Target, a DUF1871 family protein from a Bacteroidales bacterium: MEQKVTPNSLFDQVNALLSSWNPLEVPDYVADTEYKDYVYDILDILKSGKDMESYIYNDMFVRAMGLGPSESAEREISTLCRSIENVYKEYSKSYEKY

Starting binder, a nanobody (VHH): QVQLVESGGGLVQAGGSLRLSCAASGFTVSTYNMYWYRQAPGKEREWVAAIIPSVGRTEYADSVKGRFTISRDNAKNTVYLQMNSLKPEDTAVYYCYVGNKFYYWGQGTQVTVSA

Modelled complex:
């Protein structure tokens, strides 16, 4: 069976990372839609070079979601940020080849 | 301004029923994911139910599936949690939550289920 394969957009790749992290622990299907609005902010942060780790921990996890403080969450978010940065770097290289 | 007000909690015997209400203002419940969470003494807050308007679906945690029903009344801008066949382990403060960058928790309503 052939799957239709197109390059995932940067938005879709970042959304997949947030959905996999799923700090609100909603069902997987719900997670795909719950975090989309944060992705727009993260994309702006990637372009501007501002502090993504602080945004995700302080603004998103603590302030918006009412979670934390949590040392384990801080570690998860640090790893998540590295993953997002890697996706952005690889996406930029792929897009430039076109 | 976004506001969520829960009501309908109380003391009930095991096997009984309660209906929780979450009256919303500042947004339209029919267009945003709405959730119920609960937190028992000494435990972490846990997700209970969701109503997802974009696909017209409801979802439940395994521990409440078949006993609890999330619903909404768009005319009253209110979300409900019908809780049937209540057990002592359902004792908790129940919270209504709206997602999608509004990110507001209600103050919670206490449900206590006695043996």
């Amino acid at each position: 069976m052939e799957q239709k394969v197109t390059p995932n957009s940067l938005f879709d790749q970042v959304n997949a990372l947030l959905s996999s992290w799923n700090p609100l622990e909603v069902p997987d299907y719900v997670a795909d839609t719950e975090y989309k609005d944060y992705v727009y902010d993260i994309l702006d942060i990637l372009k501007s070079g501002k502090d993504m780790e602080s945004y995700i921990y302080n603004d998103m996890f603590v302030r918006a979601m009412g979670l934390g403080p949590s040392e384990s969450a801080e570690r998860e978010i640090s790893t998540l940020c590295r993953s997002i940065e890697n996706v952005y770097k690889e996406y930029s290289k792929s897009y430039e080849k076109y | 301004q976004v506001q969520l007000v829960e009501s309908g909690g109380g003391l009930v015997q095991a096997g009984g029923s309660l209906r929780l209400s979450c009256a919303a203002s500042g947004f339209t419940v029919s267009t945003y994911n709405m959730y119920w969470y609960r937190q028992a003494p000494g435990k972490e807050r846990e997700w209970v139910a969701a109503i997802i308007p974009s696909v017209g679906r409801t979802e439940y945690a395994d521990s409440v599936k078949g006993r609890f029903t999330i619903s909404r009344d768009n005319a009253k801008n209110t979300v409900y949690l019908q809780m049937n066949s209540l057990k002592p382990e359902d004792t908790a403060v129940y919270y209504c939550y709206v997602g999608n960058k509004f990110y507001y928790w209600g103050q919670g309503t206490q449900v206590t289920v006695s043996a």

The site comprised the target's helical residues Y29, V30, T33, E34, D37, Y38, D41, Y55, A64 and M65, and its loop residues L24 to P27, G66 and L67. Numbering runs sequentially along each chain, not by an antibody scheme. All structures and outcomes here were computed, and no statement about binding has experimental support. Each variant was built on the current lead, initially the starting binder.

The first variant combined E59Y in CDR2 with Y97M and K101Y in CDR3. Binder E59 had touched target Y29, Y97 had touched target L24, and K101 had lain against target D37 and formed a salt bridge with D41. Predicted affinity was roughly maintained, and the lead stayed. Y59 added target V30, M97 kept L24, and Y101 hydrogen-bonded to D41, but binder I52, V55 and R57 lost Y29. Gains and losses may have cancelled.

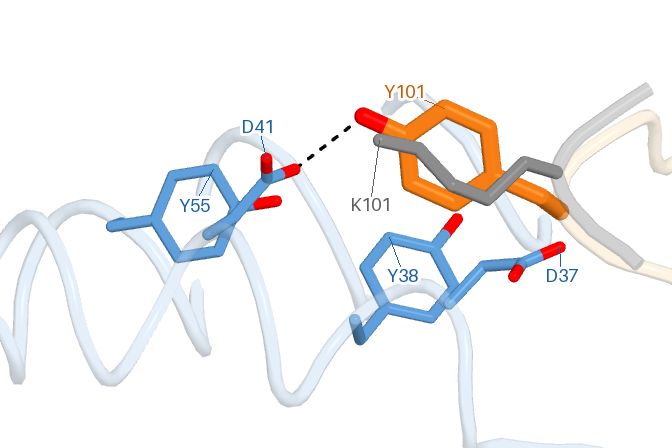
K101Y beside target D37, Y38, D41 and Y55, with the old side chain gray, the new one orange and target residues blue. Here and below, any dashes link polar atoms that lie close in one sampled model; the description keeps to bonds found in a majority of the models.

K101H replaced only the lysine paired with target D41. For predicted binding, it was detrimental. No reliable pose emerged. Histidine is shorter than lysine or tyrosine and mostly uncharged, so it probably served that acid poorly.

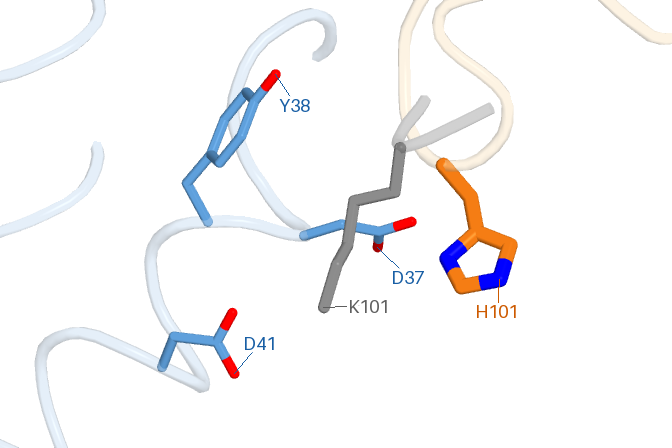
K101H with target D37, Y38 and D41.

Y103T changed a CDR3 tyrosine that packed against target Y38 and A64. It improved modelled binding and became the current lead. T103 kept A64, while binder I52 gained contact with target T33 and binder N100 hydrogen-bonded to that residue's backbone. The smaller side chain may have let the binder settle closer to the helix.

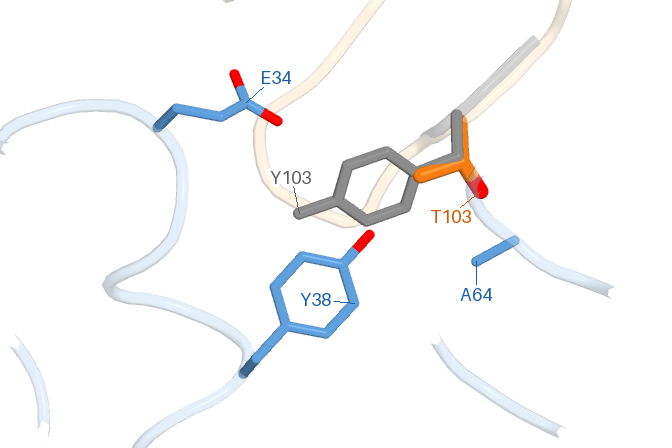
Y103T with target E34, Y38 and A64.

Y35V in CDR1 came with R57I in CDR2. Binder Y35 had packed against target V26, V30 and E34 and hydrogen-bonded to E34, while R57 had rested on target Y29. Against the current lead, the variant lost heavily on predicted affinity. It had no dependable pose. Valine lacks tyrosine's reach and hydroxyl, a plausible cause, though the replacements were not separated here.

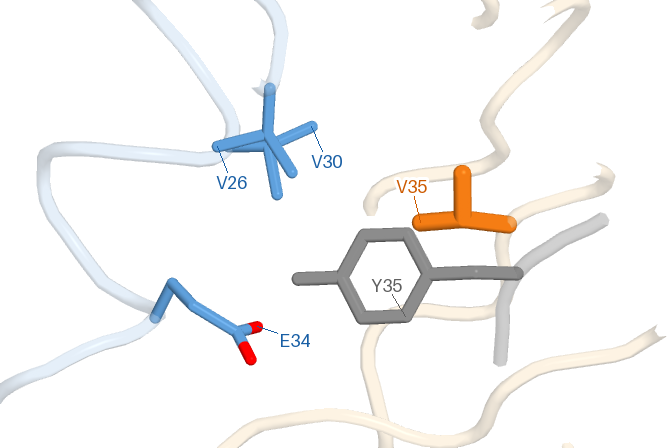
Y35V with target V26, V30 and E34.

K101T altered the lysine that now lay along target D37 and Y38 while pairing with D41. The binder's predicted grip was greatly loosened. The complex could not be modelled with confidence, probably because a short, neutral threonine could not reach D41.

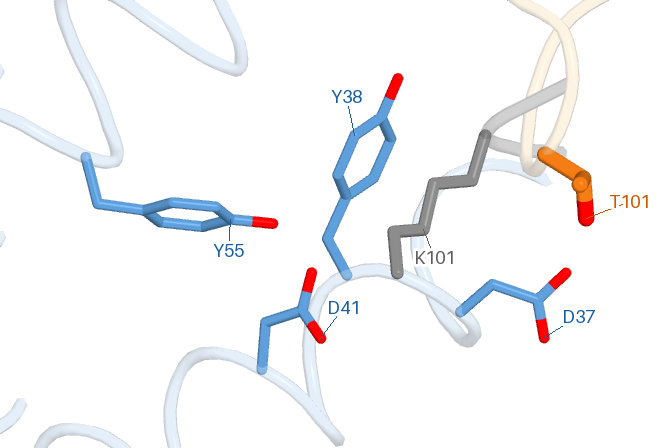
K101T, laid onto the earlier design's pose, with target D37, Y38, D41 and Y55.

T103L replaced the threonine touching target A64. Computed affinity decreased sharply, and no convincing pose was found. Size alone could not explain this, since the larger tyrosine had been accommodated. Leucine's forked shape or lack of a hydroxyl may have mattered.

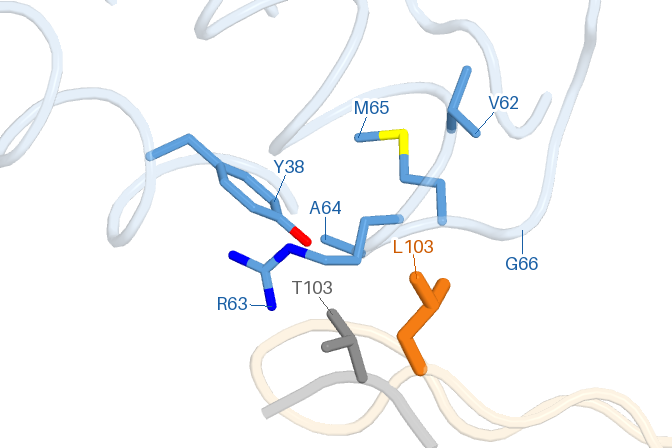
T103L with target Y38 and V62 to G66.

Y35I exchanged only the tyrosine spanning target V26, V30 and E34. As far as predicted binding went, it was highly detrimental. The binder had no trustworthy placement, suggesting that an aliphatic side chain could not stand in for a ring that both covered the valines and offered E34 a hydroxyl.

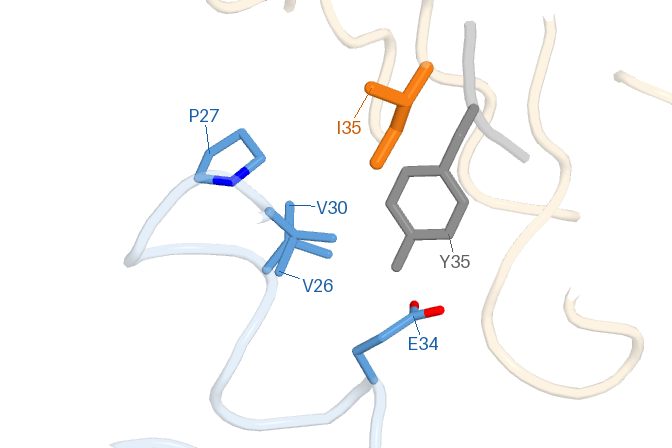
Y35I with target V26, P27, V30 and E34.

N33D and Y35H changed CDR1 together. Binder N33 had hydrogen-bonded to target T33 and E34, and Y35 had also engaged E34, along with V26 and V30. The pair worsened modelled binding and left the pose uncertain. Aspartate may have repelled E34, or histidine may have fallen short of it.

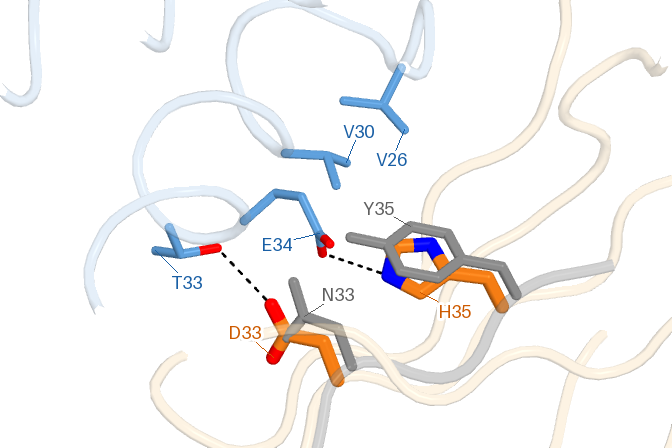
N33D and Y35H with target V26, V30, T33 and E34.

R57A and T103H replaced binder residues touching target Y29 and A64, respectively. This variant lost to the current lead on predicted affinity. With no reliable pose to inspect, lost packing on Y29 and a poorly fitting histidine both remained possible causes.

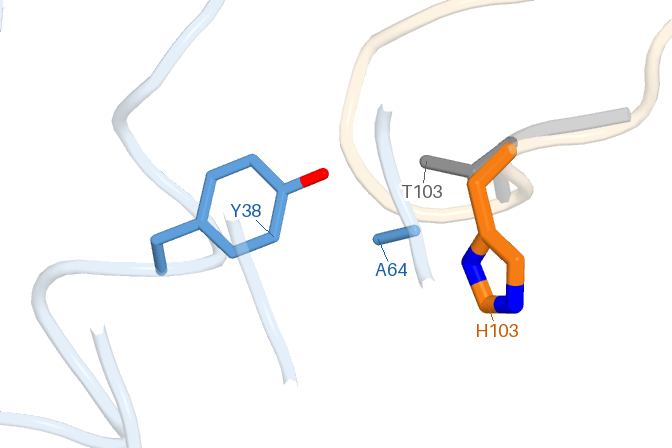
T103H with target Y38 and A64.

I52V and E59A shortened CDR2 side chains, of which I52 had touched target V30 and T33, and E59 had touched V30 in the current lead. The predicted grip was tightened, and this variant became the lead. V52 kept its partners, A59 packed against target Y29, and the backbone of binder T58 hydrogen-bonded to Y29. Less bulk, or less negative charge near an acidic target, may have helped, but neither replacement was tested alone.

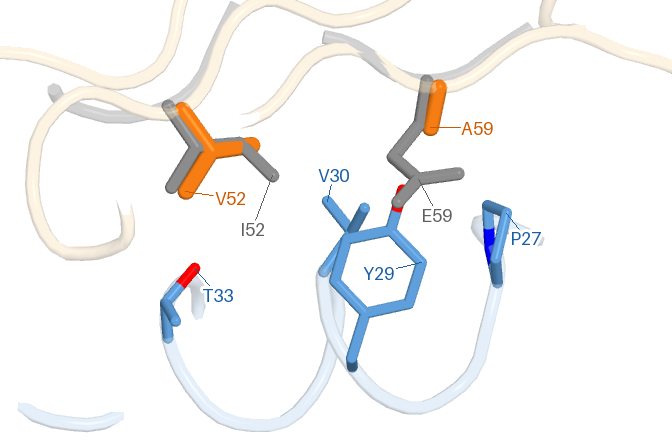
I52V and E59A with target P27, Y29, V30 and T33.

Y35G and R57K replaced the tyrosine against target V26, V30 and E34 and the arginine on target Y29. Expected affinity decreased steeply, and no credible pose remained. Removing the whole tyrosine side chain seemed a likelier cause than the conservative change to lysine.

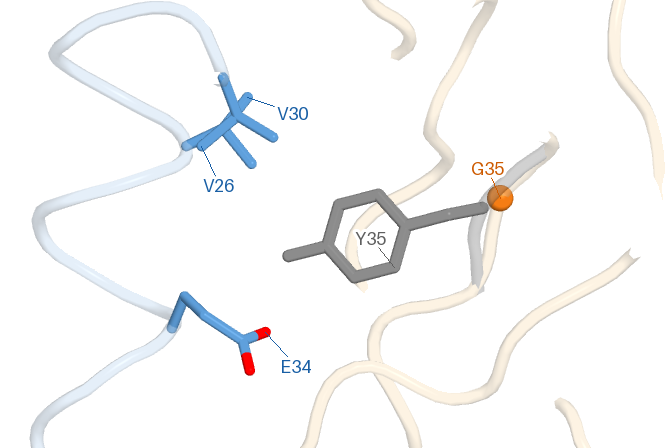
Y35G, laid onto the earlier design's pose, with target V26, V30 and E34.

R57I was combined with the reversions A59E and T103Y. Binder R57 and A59 had touched target Y29, and T103 had packed against target A64 and hydrogen-bonded to its backbone. For predicted binding, the set was detrimental. I57 kept Y29, E59 hydrogen-bonded to it, and Y103 touched Y38 and A64. However, the T103 and T58 hydrogen bonds disappeared, as did binder K101's contact with Y38. The restored bulk may have hindered close seating.

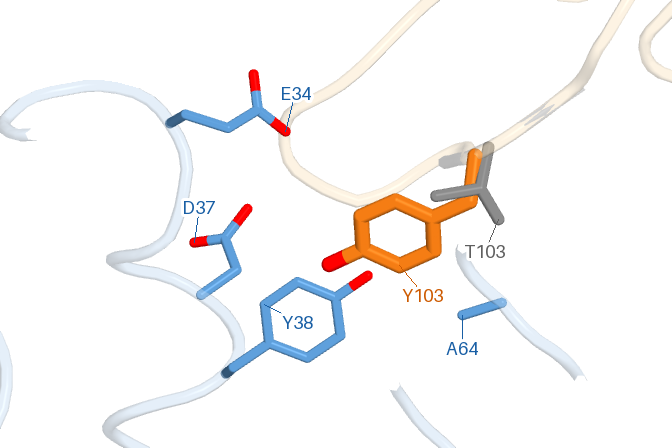
T103Y with target E34, D37, Y38 and A64.

A59G removed the binder methyl group resting on target Y29. It worsened modelled binding. Glycine hardly reached the ring, suggesting that even this small nonpolar contact was useful, although added backbone flexibility could also have contributed.

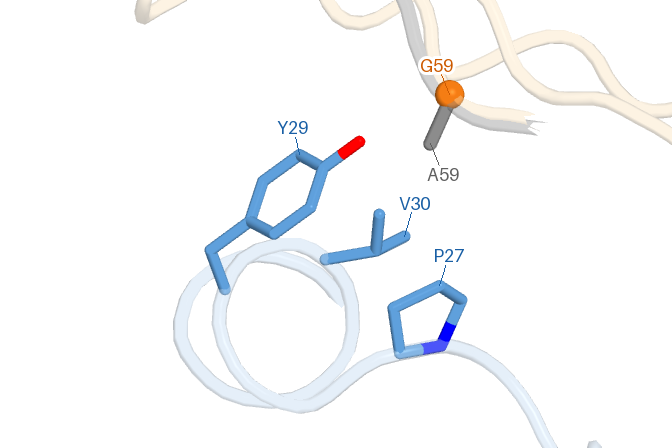
A59G with target P27, Y29 and V30.

T58Y changed the CDR2 residue whose backbone hydrogen-bonded to target Y29. The variant roughly tied on predicted affinity, and the current lead stayed. Y58 only grazed Y29, so the side chain here probably contributed little.

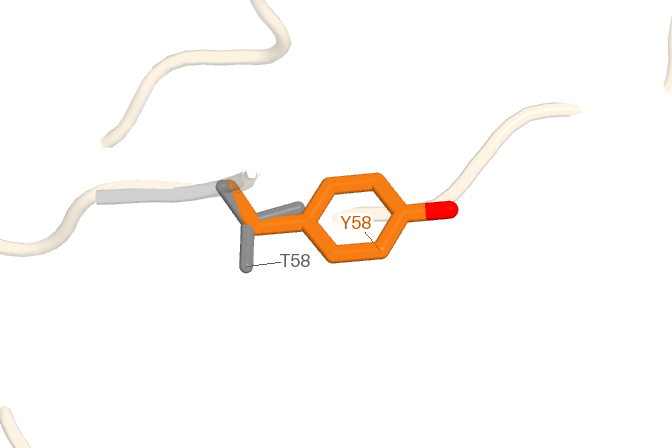
T58Y, with no target residue close enough to be drawn.

A59S added a hydroxyl to the alanine against target Y29. The computed grip was greatly loosened. S59 hydrogen-bonded to Y29 and touched target P27, while binder V52 traded target T33 for Y29 and the T58 hydrogen bond was lost. The hydroxyl may have pulled CDR2 out of position, though the contacts did not explain so large a loss.

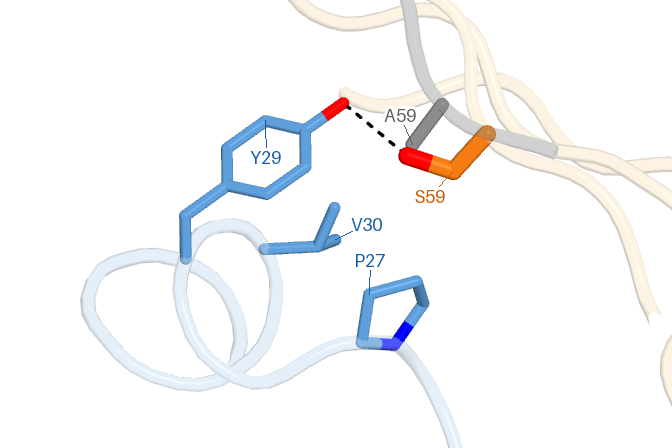
A59S with target P27, Y29 and V30.

N33D, now alone, replaced the asparagine hydrogen-bonded to target T33 and E34. Predicted affinity decreased sharply, with no dependable pose. Aspartate has nearly the same shape but loses the amide donor and brings a negative charge, which probably suited E34 badly.

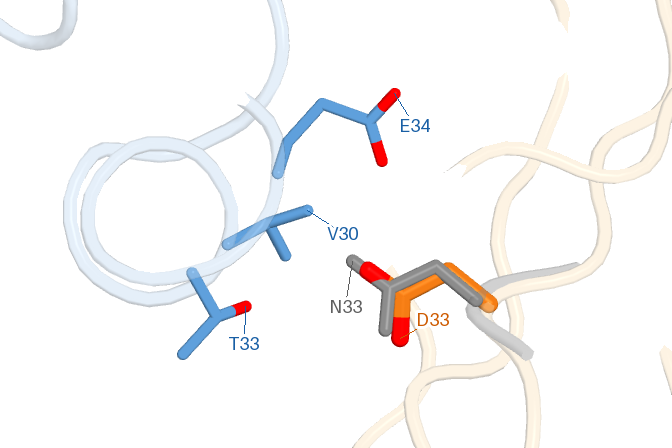
N33D with target V30, T33 and E34.

R57I, also alone, replaced the arginine lying on target Y29. For predicted binding it was beneficial, and it became the current lead. I57 kept the contact, perhaps giving the ring a firmer nonpolar partner, while the T58 hydrogen bond proved dispensable. The earlier losses involving R57I therefore probably came from its companion replacements.

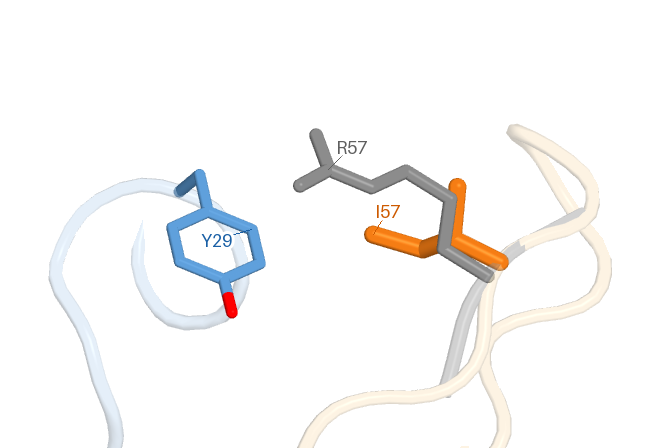
R57I with target Y29.

Y97H and K101T changed the CDR3 tyrosine against target L24 and the lysine engaging target D37, Y38 and D41. Together they greatly worsened modelled binding and gave no reliable pose. K101T had done as much alone, so histidine's effect could not be judged.

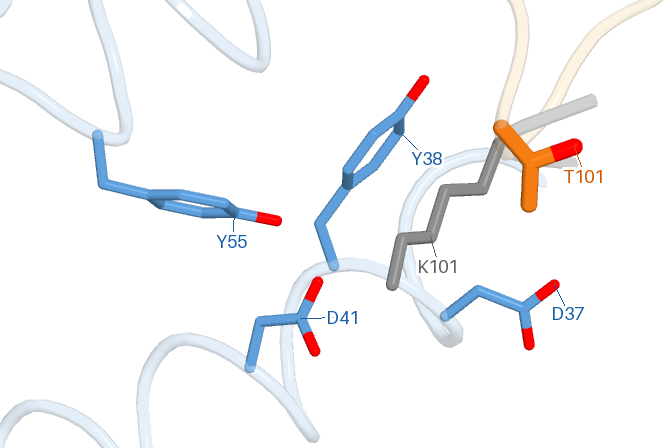
K101T with target D37, Y38, D41 and Y55.

V55I in CDR2 was combined with Y97L and F102L in CDR3. Binder Y97 had touched target L24, whereas V55 and F102 had no consistent target contact. The variant won on predicted affinity and became the lead. I55 reached target T33, L97 kept L24, and L102 still had no steady partner. Binder T103 switched its hydrogen bond from the target's A64 backbone to Y38. Better nonpolar packing was a plausible reason, but no single replacement could be credited.

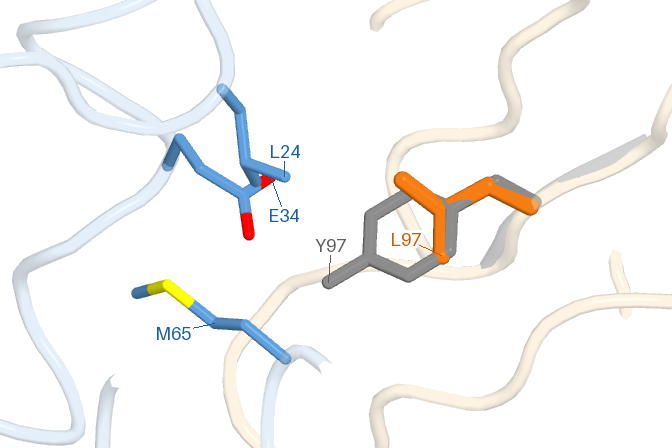
Y97L with target L24, E34 and M65.

The best design carried I52V, V55I, R57I, E59A, Y97L, F102L and Y103T. Its interface was confidently modelled, and its predicted binding was far better than that of the starting binder.

Final sequence: QVQLVESGGGLVQAGGSLRLSCAASGFTVSTYNMYWYRQAPGKEREWVAAIVPSIGITAYADSVKGRFTISRDNAKNTVYLQMNSLKPEDTAVYYCLVGNKLTYWGQGTQVTVSA

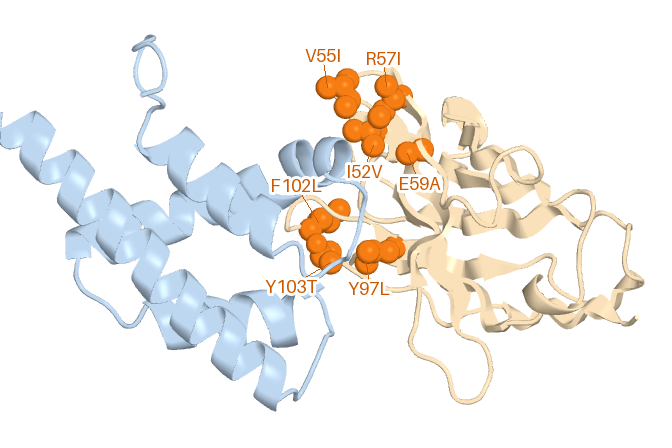
The final complex, with the target pale blue, the binder pale orange and side chains that differ from the start as orange spheres.

The predictions favored keeping binder N33 and Y35 as hydrogen-bond partners for target E34, with the tyrosine also covering V26 and V30. At binder position 101 they favored a side chain long enough to engage target D41: lysine was retained, and tyrosine was tolerated in one combination. Threonine suited binder position 103, beside target Y38, A64 and M65.

Around target Y29, V30 and T33, the models favored aliphatic side chains, namely binder V52, I55, I57 and A59, with L97 against target L24, although several of these arrived only in combination. Binder N100 hydrogen-bonded to target T33 and E34, and framework Y37, W47 and W105 contacted the target's L24 backbone, V26 and P27, and M65 backbone, respectively. None of these binder residues was varied, so their importance went untested.

The predictions argued against aspartate at binder position 33, losing the tyrosine at 35, glycine or serine at 59, histidine or threonine at 101, and leucine at 103.